An aspartate juts from a helix, its negative charge right beside a nonpolar patch of valine and alanines. It belongs to our target, a Rho termination factor-like N-terminal domain-containing protein from Micromonospora, and the binder facing it is a nanobody. Every complex described here is a computed model, and every outcome is a prediction rather than a measurement.

The target sequence is: MNGRDATADAVDRLATMASRAEGTAYLSPWPLRDLRELAAELGLRGVGALRKAELVERLVEHTIGYRLTSTALRRR

The starting nanobody is: QLQLVESGGGLVQPGGSLRLSCEASGFPFAIIIDYWYRQAPGKQRELVAFITSRGRIKYADSVKGRFTISRDNAKNTVYLQMNSLRPEDTAIYYCAKIALVWGVLDKYWGKGTPVTVSS

Co-folded model of the target and the binder:
């Protein structure tokens, strides 16, 4: 049942992934239309002009990258 | 730090009803998805239901038609209304949330509330 909502499943996975590379590998096969829907679910705006690779990078940085940076700063 | 506290669990007879609550508190946050999971003794944790910030709702087949997930954003609380309870619904019920806390996307878990359905 939960696997039938690809967008919700992806949000869950991106929230728990440990590396940018894992996130990029996960999202790179997705069609651009589906990546845009994921971006909307995550509250990302201004992504309509991005090419697929740019959108994947933006999604990975918004989710995994920002979390990794924030965790590193707190450890200091 | 986002803290999640479940309540509303307890002992109930088959056919009865319970309403579980999950209240979120802590630093400023935005909820992306709310989940209810459950874990029966000796079994793996399973997803019961979720509701997204955009309002999409999904249920596990085993609870569809009997359980209803809902959300009150003003109280930062998500609910699970459980009707027509069966002994096989006995489990510890956990709320979980994916949220942006200070802009950081992460998954948070409550400590769980036990539900026992027994004669």
């Amino acid at each position: 049942m939960n696997g039938r909502d690809a967008t919700a499943d992806a949000v869950d996975r991106l929230a728990t992934m440990a590396s940018r590379a894992e996130g990029t590998a996960y999202l790179s096969p997705w069609p651009l239309r589906d990546l845009r829907e994921l971006a909307a679910e995550l509250g990302l705006r201004g992504v309509g002009a991005l090419r697929k690779a740019e959108l994947v990078e933006r999604l990975v940085e918004h989710t995994i990258g920002y979390r990794l940076t924030s965790t590193a700063l707190r450890r200091r | 730090q986002l803290q999640l506290v479940e309540s509303g669990g307890g002992l109930v007879q088959p056919g009865g009803s319970l309403r579980l609550s999950c209240e979120a508190s802590g630093f400023p946050f935005a909820i992306i998805i709310d989940y209810w999971y459950r874990q029966a003794p000796g079994k793996q944790r399973e997803l019961v239901a979720f509701i997204t910030s955009r309002g999409r709702i999904k249920y596990a087949d085993s609870v569809k038609g009997r359980f209803t997930i809902s959300r009150d954003n003003a109280k930062n609380t998500v609910y699970l209304q459980m009707n027509s309870l069966r002994p096989e619904d006995t489990a510890i019920y956990y709320c979980a949330k994916i949220a942006l806390v200070w802009g950081v996307l992460d998954k948070y878990w409550g400590k769980g509330t036990p539900v026992t359905v027994s004669s």

Numbering runs sequentially along each chain, without an antibody scheme. The aspartate is the target's Asp12, met at the start by the binder's Tyr35 and Lys107. All three binding loops, CDR1, CDR2 and CDR3, reach the target. Each candidate makes substitutions in the running best nanobody and is compared with it.

What happens when CDR2 changes threonine 52 to tyrosine and arginine 54 to tyrosine? The candidate scores far below the start. Thr52 originally hydrogen-bonds to the target's Glu41, and Arg54 forms a salt bridge with it. With the tyrosines, the model finds no reliable placement for the nanobody. Added bulk or lost charge could be responsible.

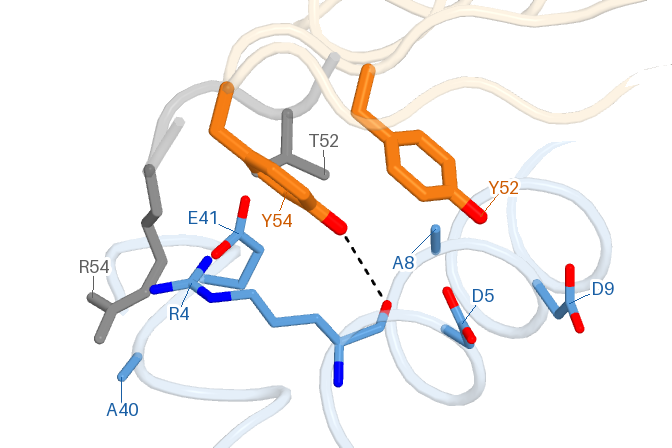
Threonine 52 to tyrosine and arginine 54 to tyrosine, with old side chains gray, new ones orange and target residues, including Asp5, Ala8 and Glu41, blue. These views use one predicted model apiece and draw its polar contacts as dashes; the discussion ignores those that don't recur across predictions.

How does leucine 105 to aspartate fare in CDR3? Predicted affinity decreases sharply. Leu105 nestles among the target's Ala15, Leu42 and Thr63, with a backbone hydrogen bond to Arg67. The variant has no dependable pose, plausibly because burying a charge in this largely nonpolar spot is costly.

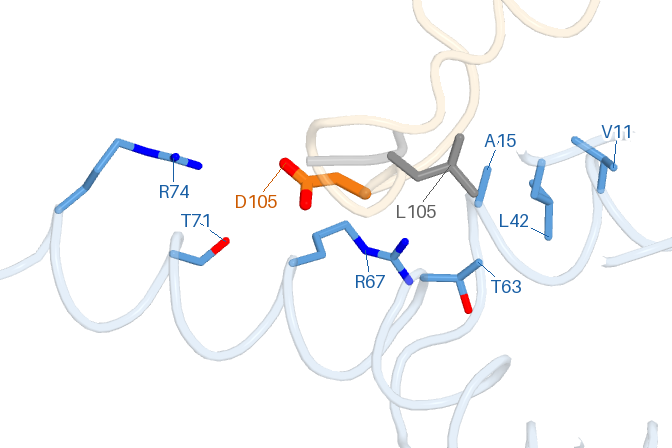
Leucine 105 to aspartate, laid onto the earlier design's pose near target Ala15, Leu42, Thr63 and Arg67.

What about isoleucine 98 to leucine, also in CDR3? It is inferior by the score. Ile98 lies against the target's Val11, Asp12 and Ala15, while the leucine variant cannot be placed with confidence. The two side chains are isomers, so shape is the likely issue.

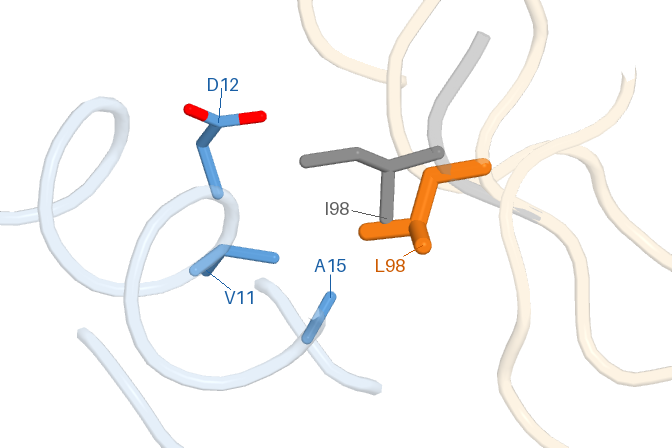
Isoleucine 98 to leucine, beside target Val11, Asp12 and Ala15.

Does tyrosine 59 to isoleucine matter? Predicted affinity is essentially unchanged. Neither side chain at this CDR2 position keeps a consistent contact with the target, and the start remains the running best.

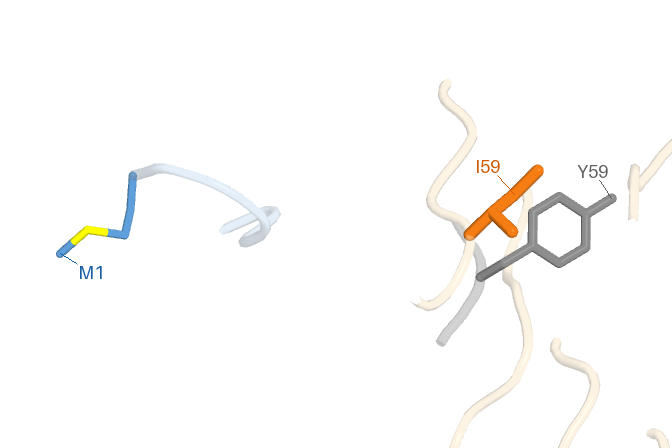
Tyrosine 59 to isoleucine, shown with target Met1.

What comes of pairing arginine 54 to lysine with tryptophan 102 to valine? This candidate is predicted to bind far better and becomes the running best. In CDR2, Lys54 still rests against the target's Glu41 but lacks the arginine's salt bridge. In CDR3, Val102 only grazes the target's Tyr66, as the tryptophan does. These contacts do not explain the gain, and neither substitution can take the credit alone.

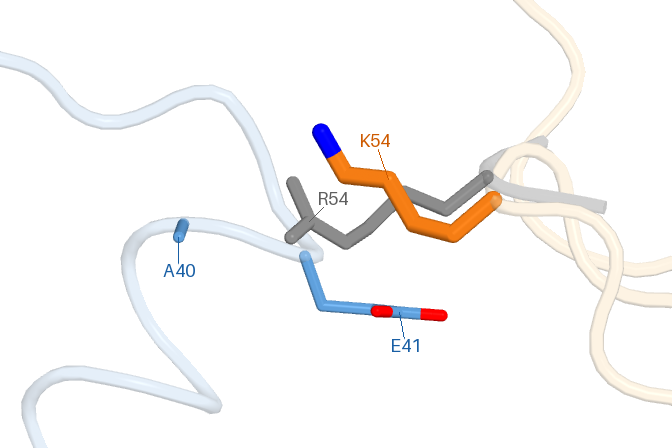
Arginine 54 to lysine, beside target Ala40 and Glu41.

And proline 28 to asparagine, in CDR1? It scores above the running best and is carried forward. Neither residue holds a steady contact with the target, but the interface shifts elsewhere. The binder's Tyr35, Arg56 and Asp106 settle against the target's Asp12, Asp5 and Arg67, respectively, while the binder's Ile32 leaves target Val11. Replacing a rigid proline may let the loop adjust, an indirect effect at most.

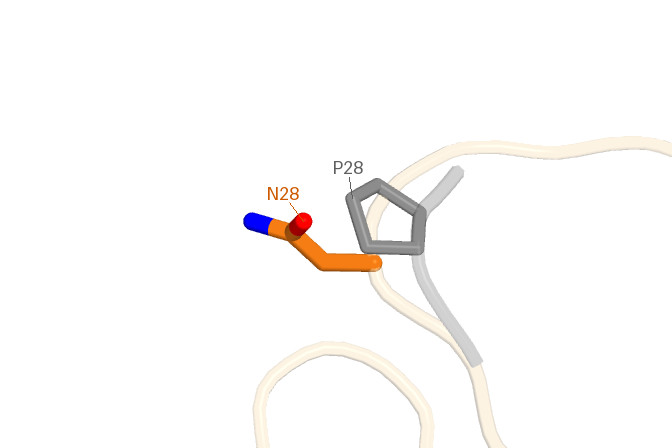
Proline 28 to asparagine, with no target residue close enough to draw.

How do phenylalanine 50 to valine and isoleucine 98 to threonine work together? They are predicted to destabilize the complex greatly. In CDR2, the Phe50 ring covers the target's Asp5 and Ala8, whereas valine makes no lasting contact. Thr98 keeps target Val11 but gives up Asp12 and Ala15. Both positions lose packing, so either could account for the drop.

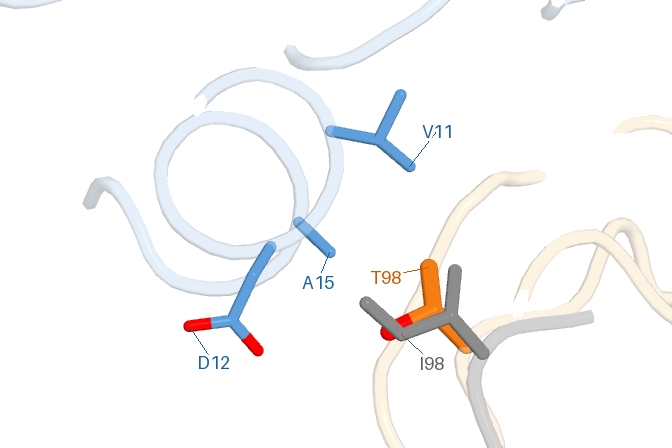
Isoleucine 98 to threonine, facing target Val11, Asp12 and Ala15.

What does leucine 105 to valine do? The candidate is predicted to bind far worse, and its pose is uncertain. Valine is nonpolar but shorter, and probably cannot span the target's Ala15, Leu42 and Thr63 as leucine does. Together with the aspartate result, this suggests that the position needs reach as well as hydrophobicity.

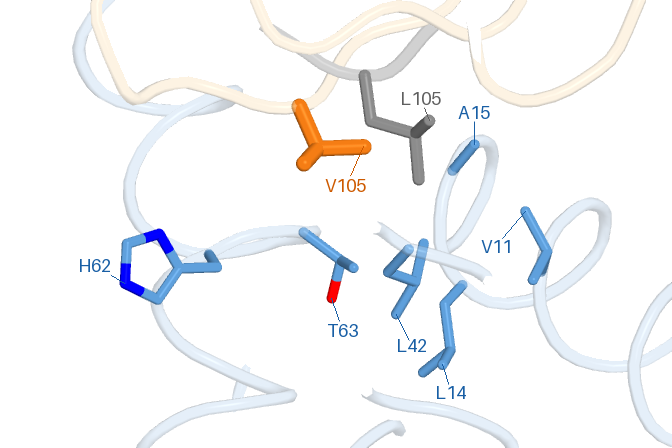
Leucine 105 to valine, among target Leu14, Ala15, Leu42 and Thr63.

Where do threonine 52 to valine and arginine 56 to tyrosine leave the design? They score far below the running best. Position 52 only brushes the target in either form, but its CDR2 neighbor Arg56 forms salt bridges with the target's Asp5 and Glu41. Tyrosine trades these for packing against target Arg4 and Asp5 and a hydrogen bond to Asp5. The binder's Lys58 picks up a salt bridge to that aspartate as Phe50 loses touch with it. Losing the arginine is the likelier cause, though the pair cannot prove it.

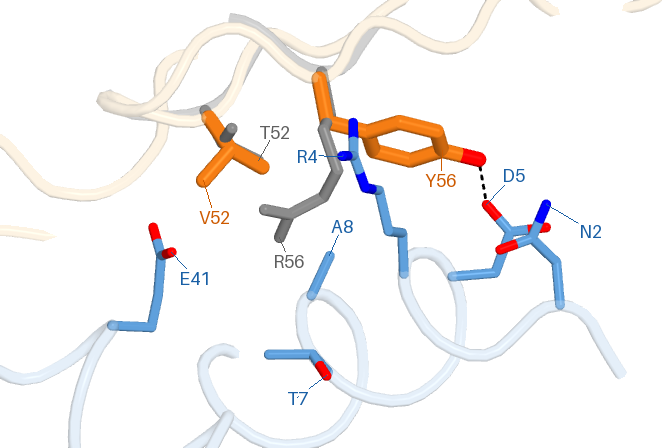
Arginine 56 to tyrosine and threonine 52 to valine, near target Arg4, Asp5, Ala8 and Glu41.

What if CDR3 changes valine 104 to glutamine and aspartate 106 to glycine? The candidate scores about level and is not kept. Gln104 leans on the target's Arg67 as valine does, while Gly106 gives up that arginine and just skims target Ala15. The binder's Leu100 gains contact with target His62, and Leu105 adds packing on target Leu14 and a backbone hydrogen bond with Thr63. The binder's Tyr35, however, stops packing against target Asp12. The gains and losses may simply cancel.

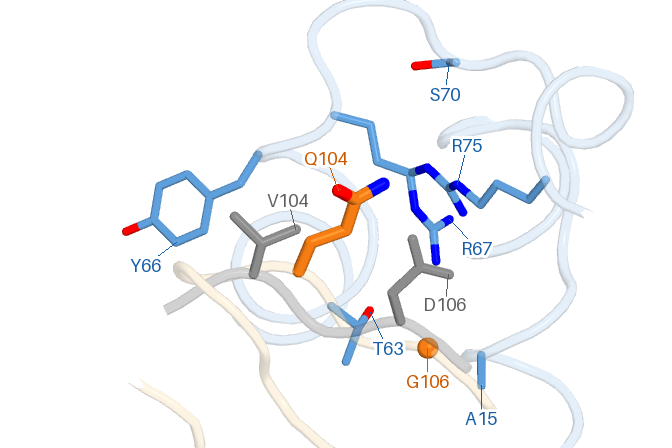
Valine 104 to glutamine and aspartate 106 to glycine, near target Ala15, Thr63, Tyr66 and Arg67.

How does arginine 56 to asparagine compare? It is far inferior by the score. Asparagine touches the target's Arg4, but the salt bridges to Asp5 and Glu41 vanish. New contacts from the binder's Ile32 and Ser53 to that glutamate do not compensate. This lone substitution suggests that the two acids favor a long, positively charged partner.

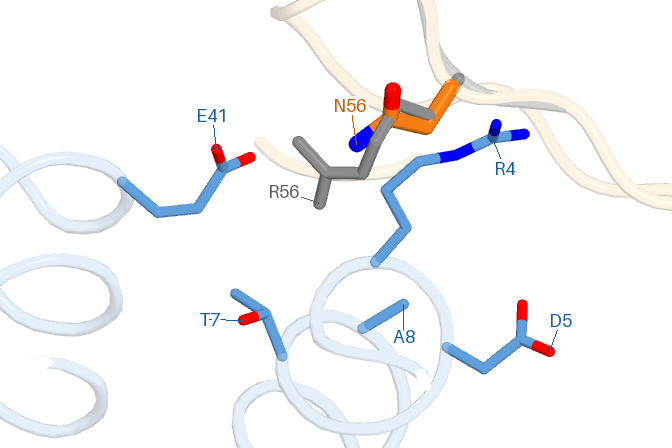
Arginine 56 to asparagine, with target Arg4, Asp5 and Glu41.

What is the effect of phenylalanine 50 to tyrosine? Predicted binding stays about the same, and phenylalanine is retained. Tyrosine still covers the target's Ala8, though no longer Asp5. An aromatic ring seems to serve here with or without a hydroxyl.

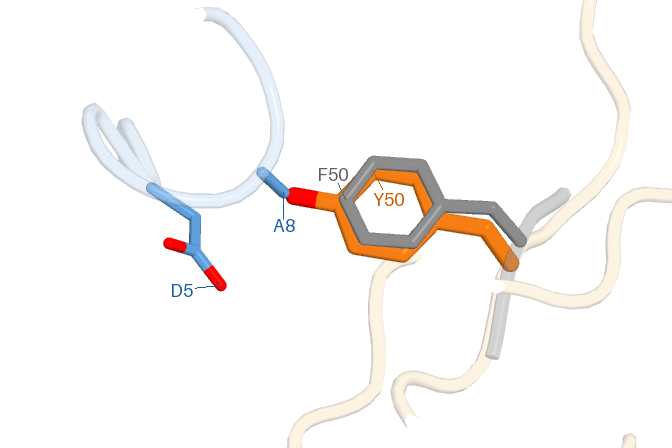
Phenylalanine 50 to tyrosine, beside target Asp5 and Ala8.

How does isoleucine 98 to leucine behave in the current running best? Predicted affinity decreases steeply. Isoleucine's fit against the target's Val11, Asp12 and Ala15 again gives way to an unreliable pose. Leucine branches one carbon farther from the backbone, which may put its bulk where the target helix leaves little room.

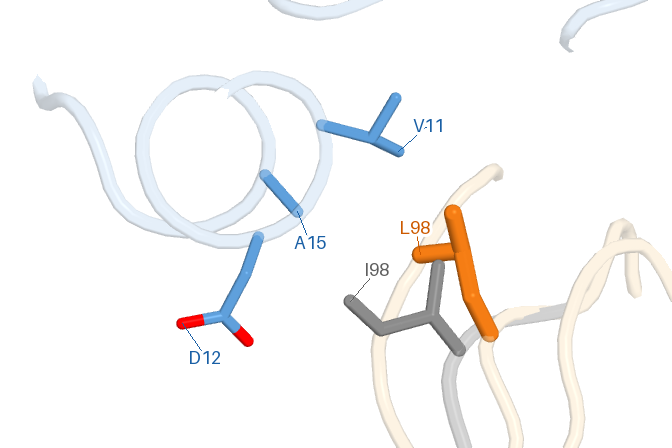
Isoleucine 98 to leucine, shown with target Val11, Asp12 and Ala15.

What follows from lysine 107 to leucine, in CDR3? The substitution is predicted to destabilize the complex severely. Leucine preserves the contact with the target's Thr16 but cannot form lysine's salt bridge to Asp12, and the binder's Tyr35 also loses its packing on that aspartate. The positive charge appears to be what counts.

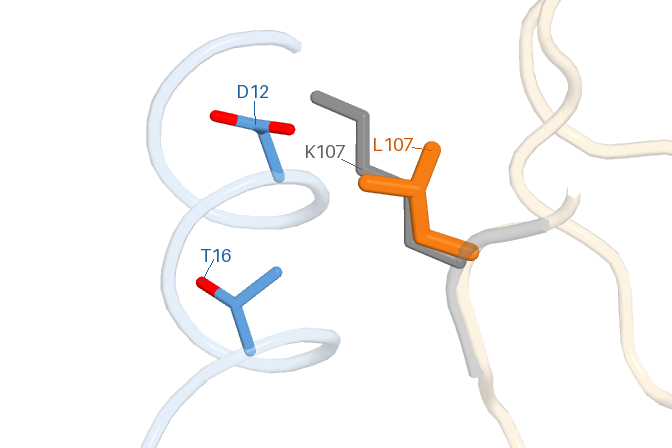
Lysine 107 to leucine, beside target Asp12 and Thr16.

What about tyrosine 35 to isoleucine, in CDR1, combined with phenylalanine 50 to aspartate? The candidate is predicted to bind worse. Ile35 hardly reaches the target's Asp12, and Asp50 loses the ring's contacts with target Asp5 and Ala8. The binder's Arg56 also releases Asp5, perhaps disturbed by the new negative charge, and Ile98 slips off target Ala15. New contacts from the binder's Tyr37, Lys58 and Leu105 do not make up the difference.

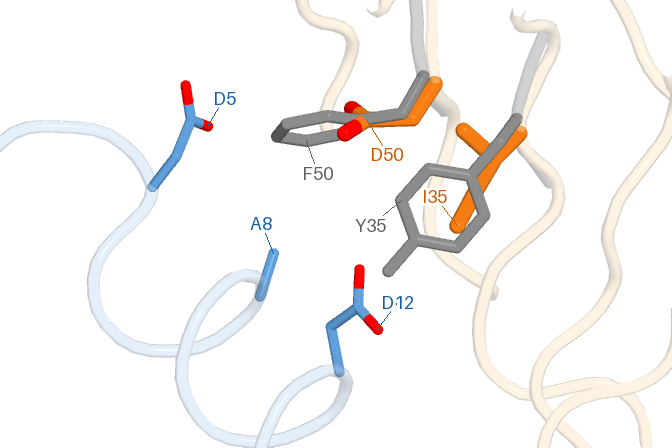
Tyrosine 35 to isoleucine and phenylalanine 50 to aspartate, facing target Asp5, Ala8 and Asp12.

How does isoleucine 98 to valine fare? It is superior by the score and becomes the running best. Valine keeps the target's Val11 and Ala15 while dropping the contact with Asp12. Meanwhile, the binder's Ile32 returns to target Val11, and Leu105 reaches target Leu14. Valine branches like isoleucine but has one carbon fewer, which may ease crowding beside the aspartate and let neighboring residues settle closer.

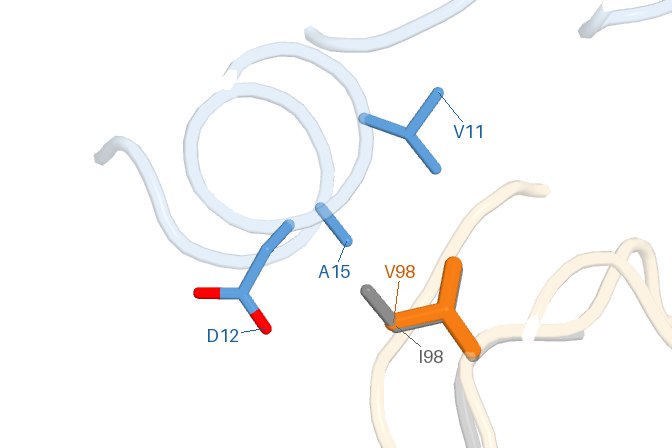
Isoleucine 98 to valine, beside target Val11, Asp12 and Ala15.

What happens with tyrosine 59 to phenylalanine plus valine 98 to lysine? The pair scores far below the running best and yields no trustworthy pose. Position 59 has no steady contact beforehand and tolerates isoleucine, so suspicion falls on Lys98. It would put a long, charged chain where valine meets the target's nonpolar Val11 and Ala15.

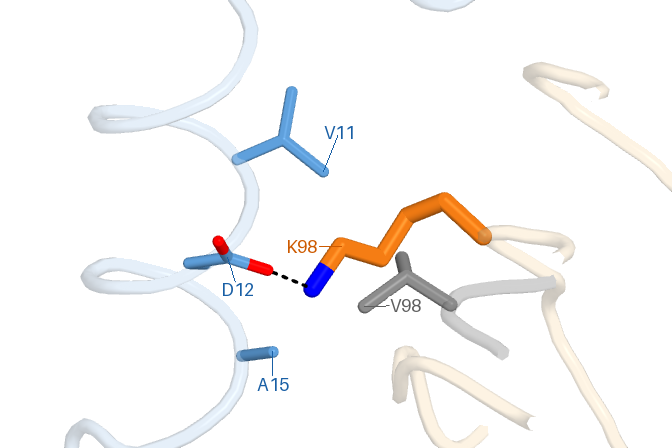
Valine 98 to lysine, with target Val11, Asp12 and Ala15.

And arginine 56 to threonine together with aspartate 106 to glycine? Predicted affinity decreases by a wide margin. Thr56 only grazes the target's Arg4 and Asp5, losing the salt bridges to Asp5 and Glu41, while Gly106 lets go of target Arg67. The binder's Lys54 now pairs with that glutamate, but Phe50 loses target Asp5. Since Gly106 also appears in a candidate that scores level, the missing arginine is the more probable cause.

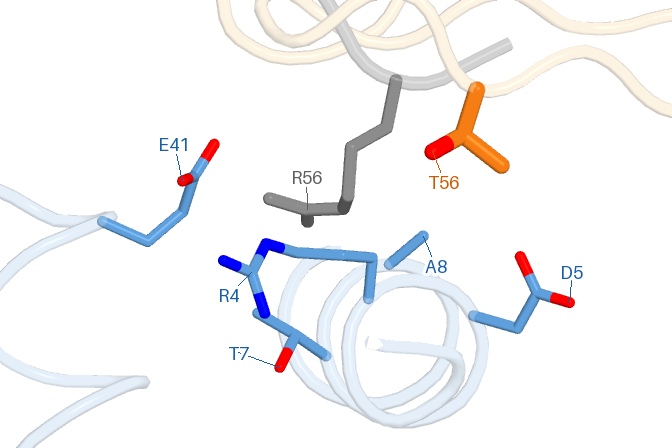
Arginine 56 to threonine, near target Arg4, Asp5 and Glu41.

What does glycine 103 to arginine do in CDR3? It is predicted to bind worse and is set aside. Arginine lies against the target's Tyr66, which glycine scarcely touches, so the contacts do not explain the decline. The loop may depend on glycine's backbone flexibility.

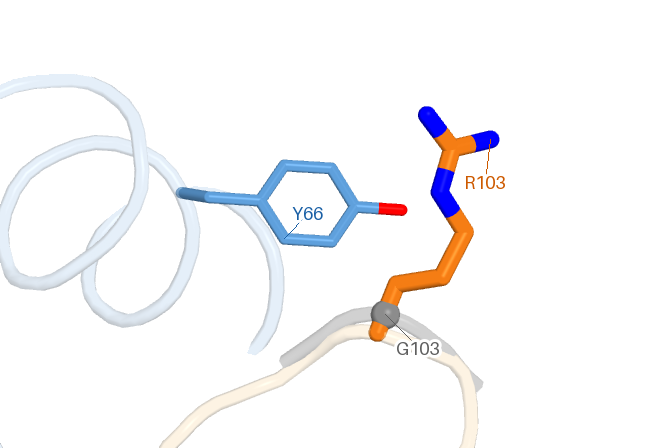
Glycine 103 to arginine, beside target Tyr66.

The best design overall carries proline 28 to asparagine, arginine 54 to lysine, isoleucine 98 to valine and tryptophan 102 to valine. It is predicted to bind far better than the start, and its interface is modelled with confidence.

Its sequence is: QLQLVESGGGLVQPGGSLRLSCEASGFNFAIIIDYWYRQAPGKQRELVAFITSKGRIKYADSVKGRFTISRDNAKNTVYLQMNSLRPEDTAIYYCAKVALVVGVLDKYWGKGTPVTVSS

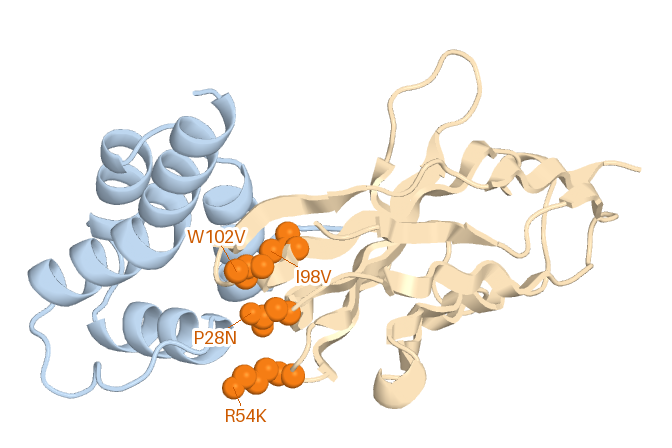
The whole final complex, with the target pale blue, the binder pale orange and side chains that differ from the start as orange spheres.

Against this target, the predictions favor closely fitted nonpolar side chains flanked by positive charges. The binder's Arg56 bridges the target's Asp5 and Glu41, while its Lys107 and Tyr35 meet target Asp12 with a salt bridge and a hydrogen bond. Binder position 98 does best with a small nonpolar residue branched near the backbone, valine ahead of isoleucine, joining Ile32 and Ile33 around target Val11. Position 105 favors leucine, which reaches the target's Leu14, Ala15, Leu42 and Thr63, and position 50 appears to want an aromatic ring over target Ala8.

Binder positions 59, 104 and 106 look more forgiving. The predictions argue against removing the charge at 56 or 107, shortening or charging 105, placing leucine or probably lysine at 98, and putting arginine at 103. Even a swap between similar nonpolar residues can sharply lower predicted affinity here, so shape deserves as much attention as chemistry.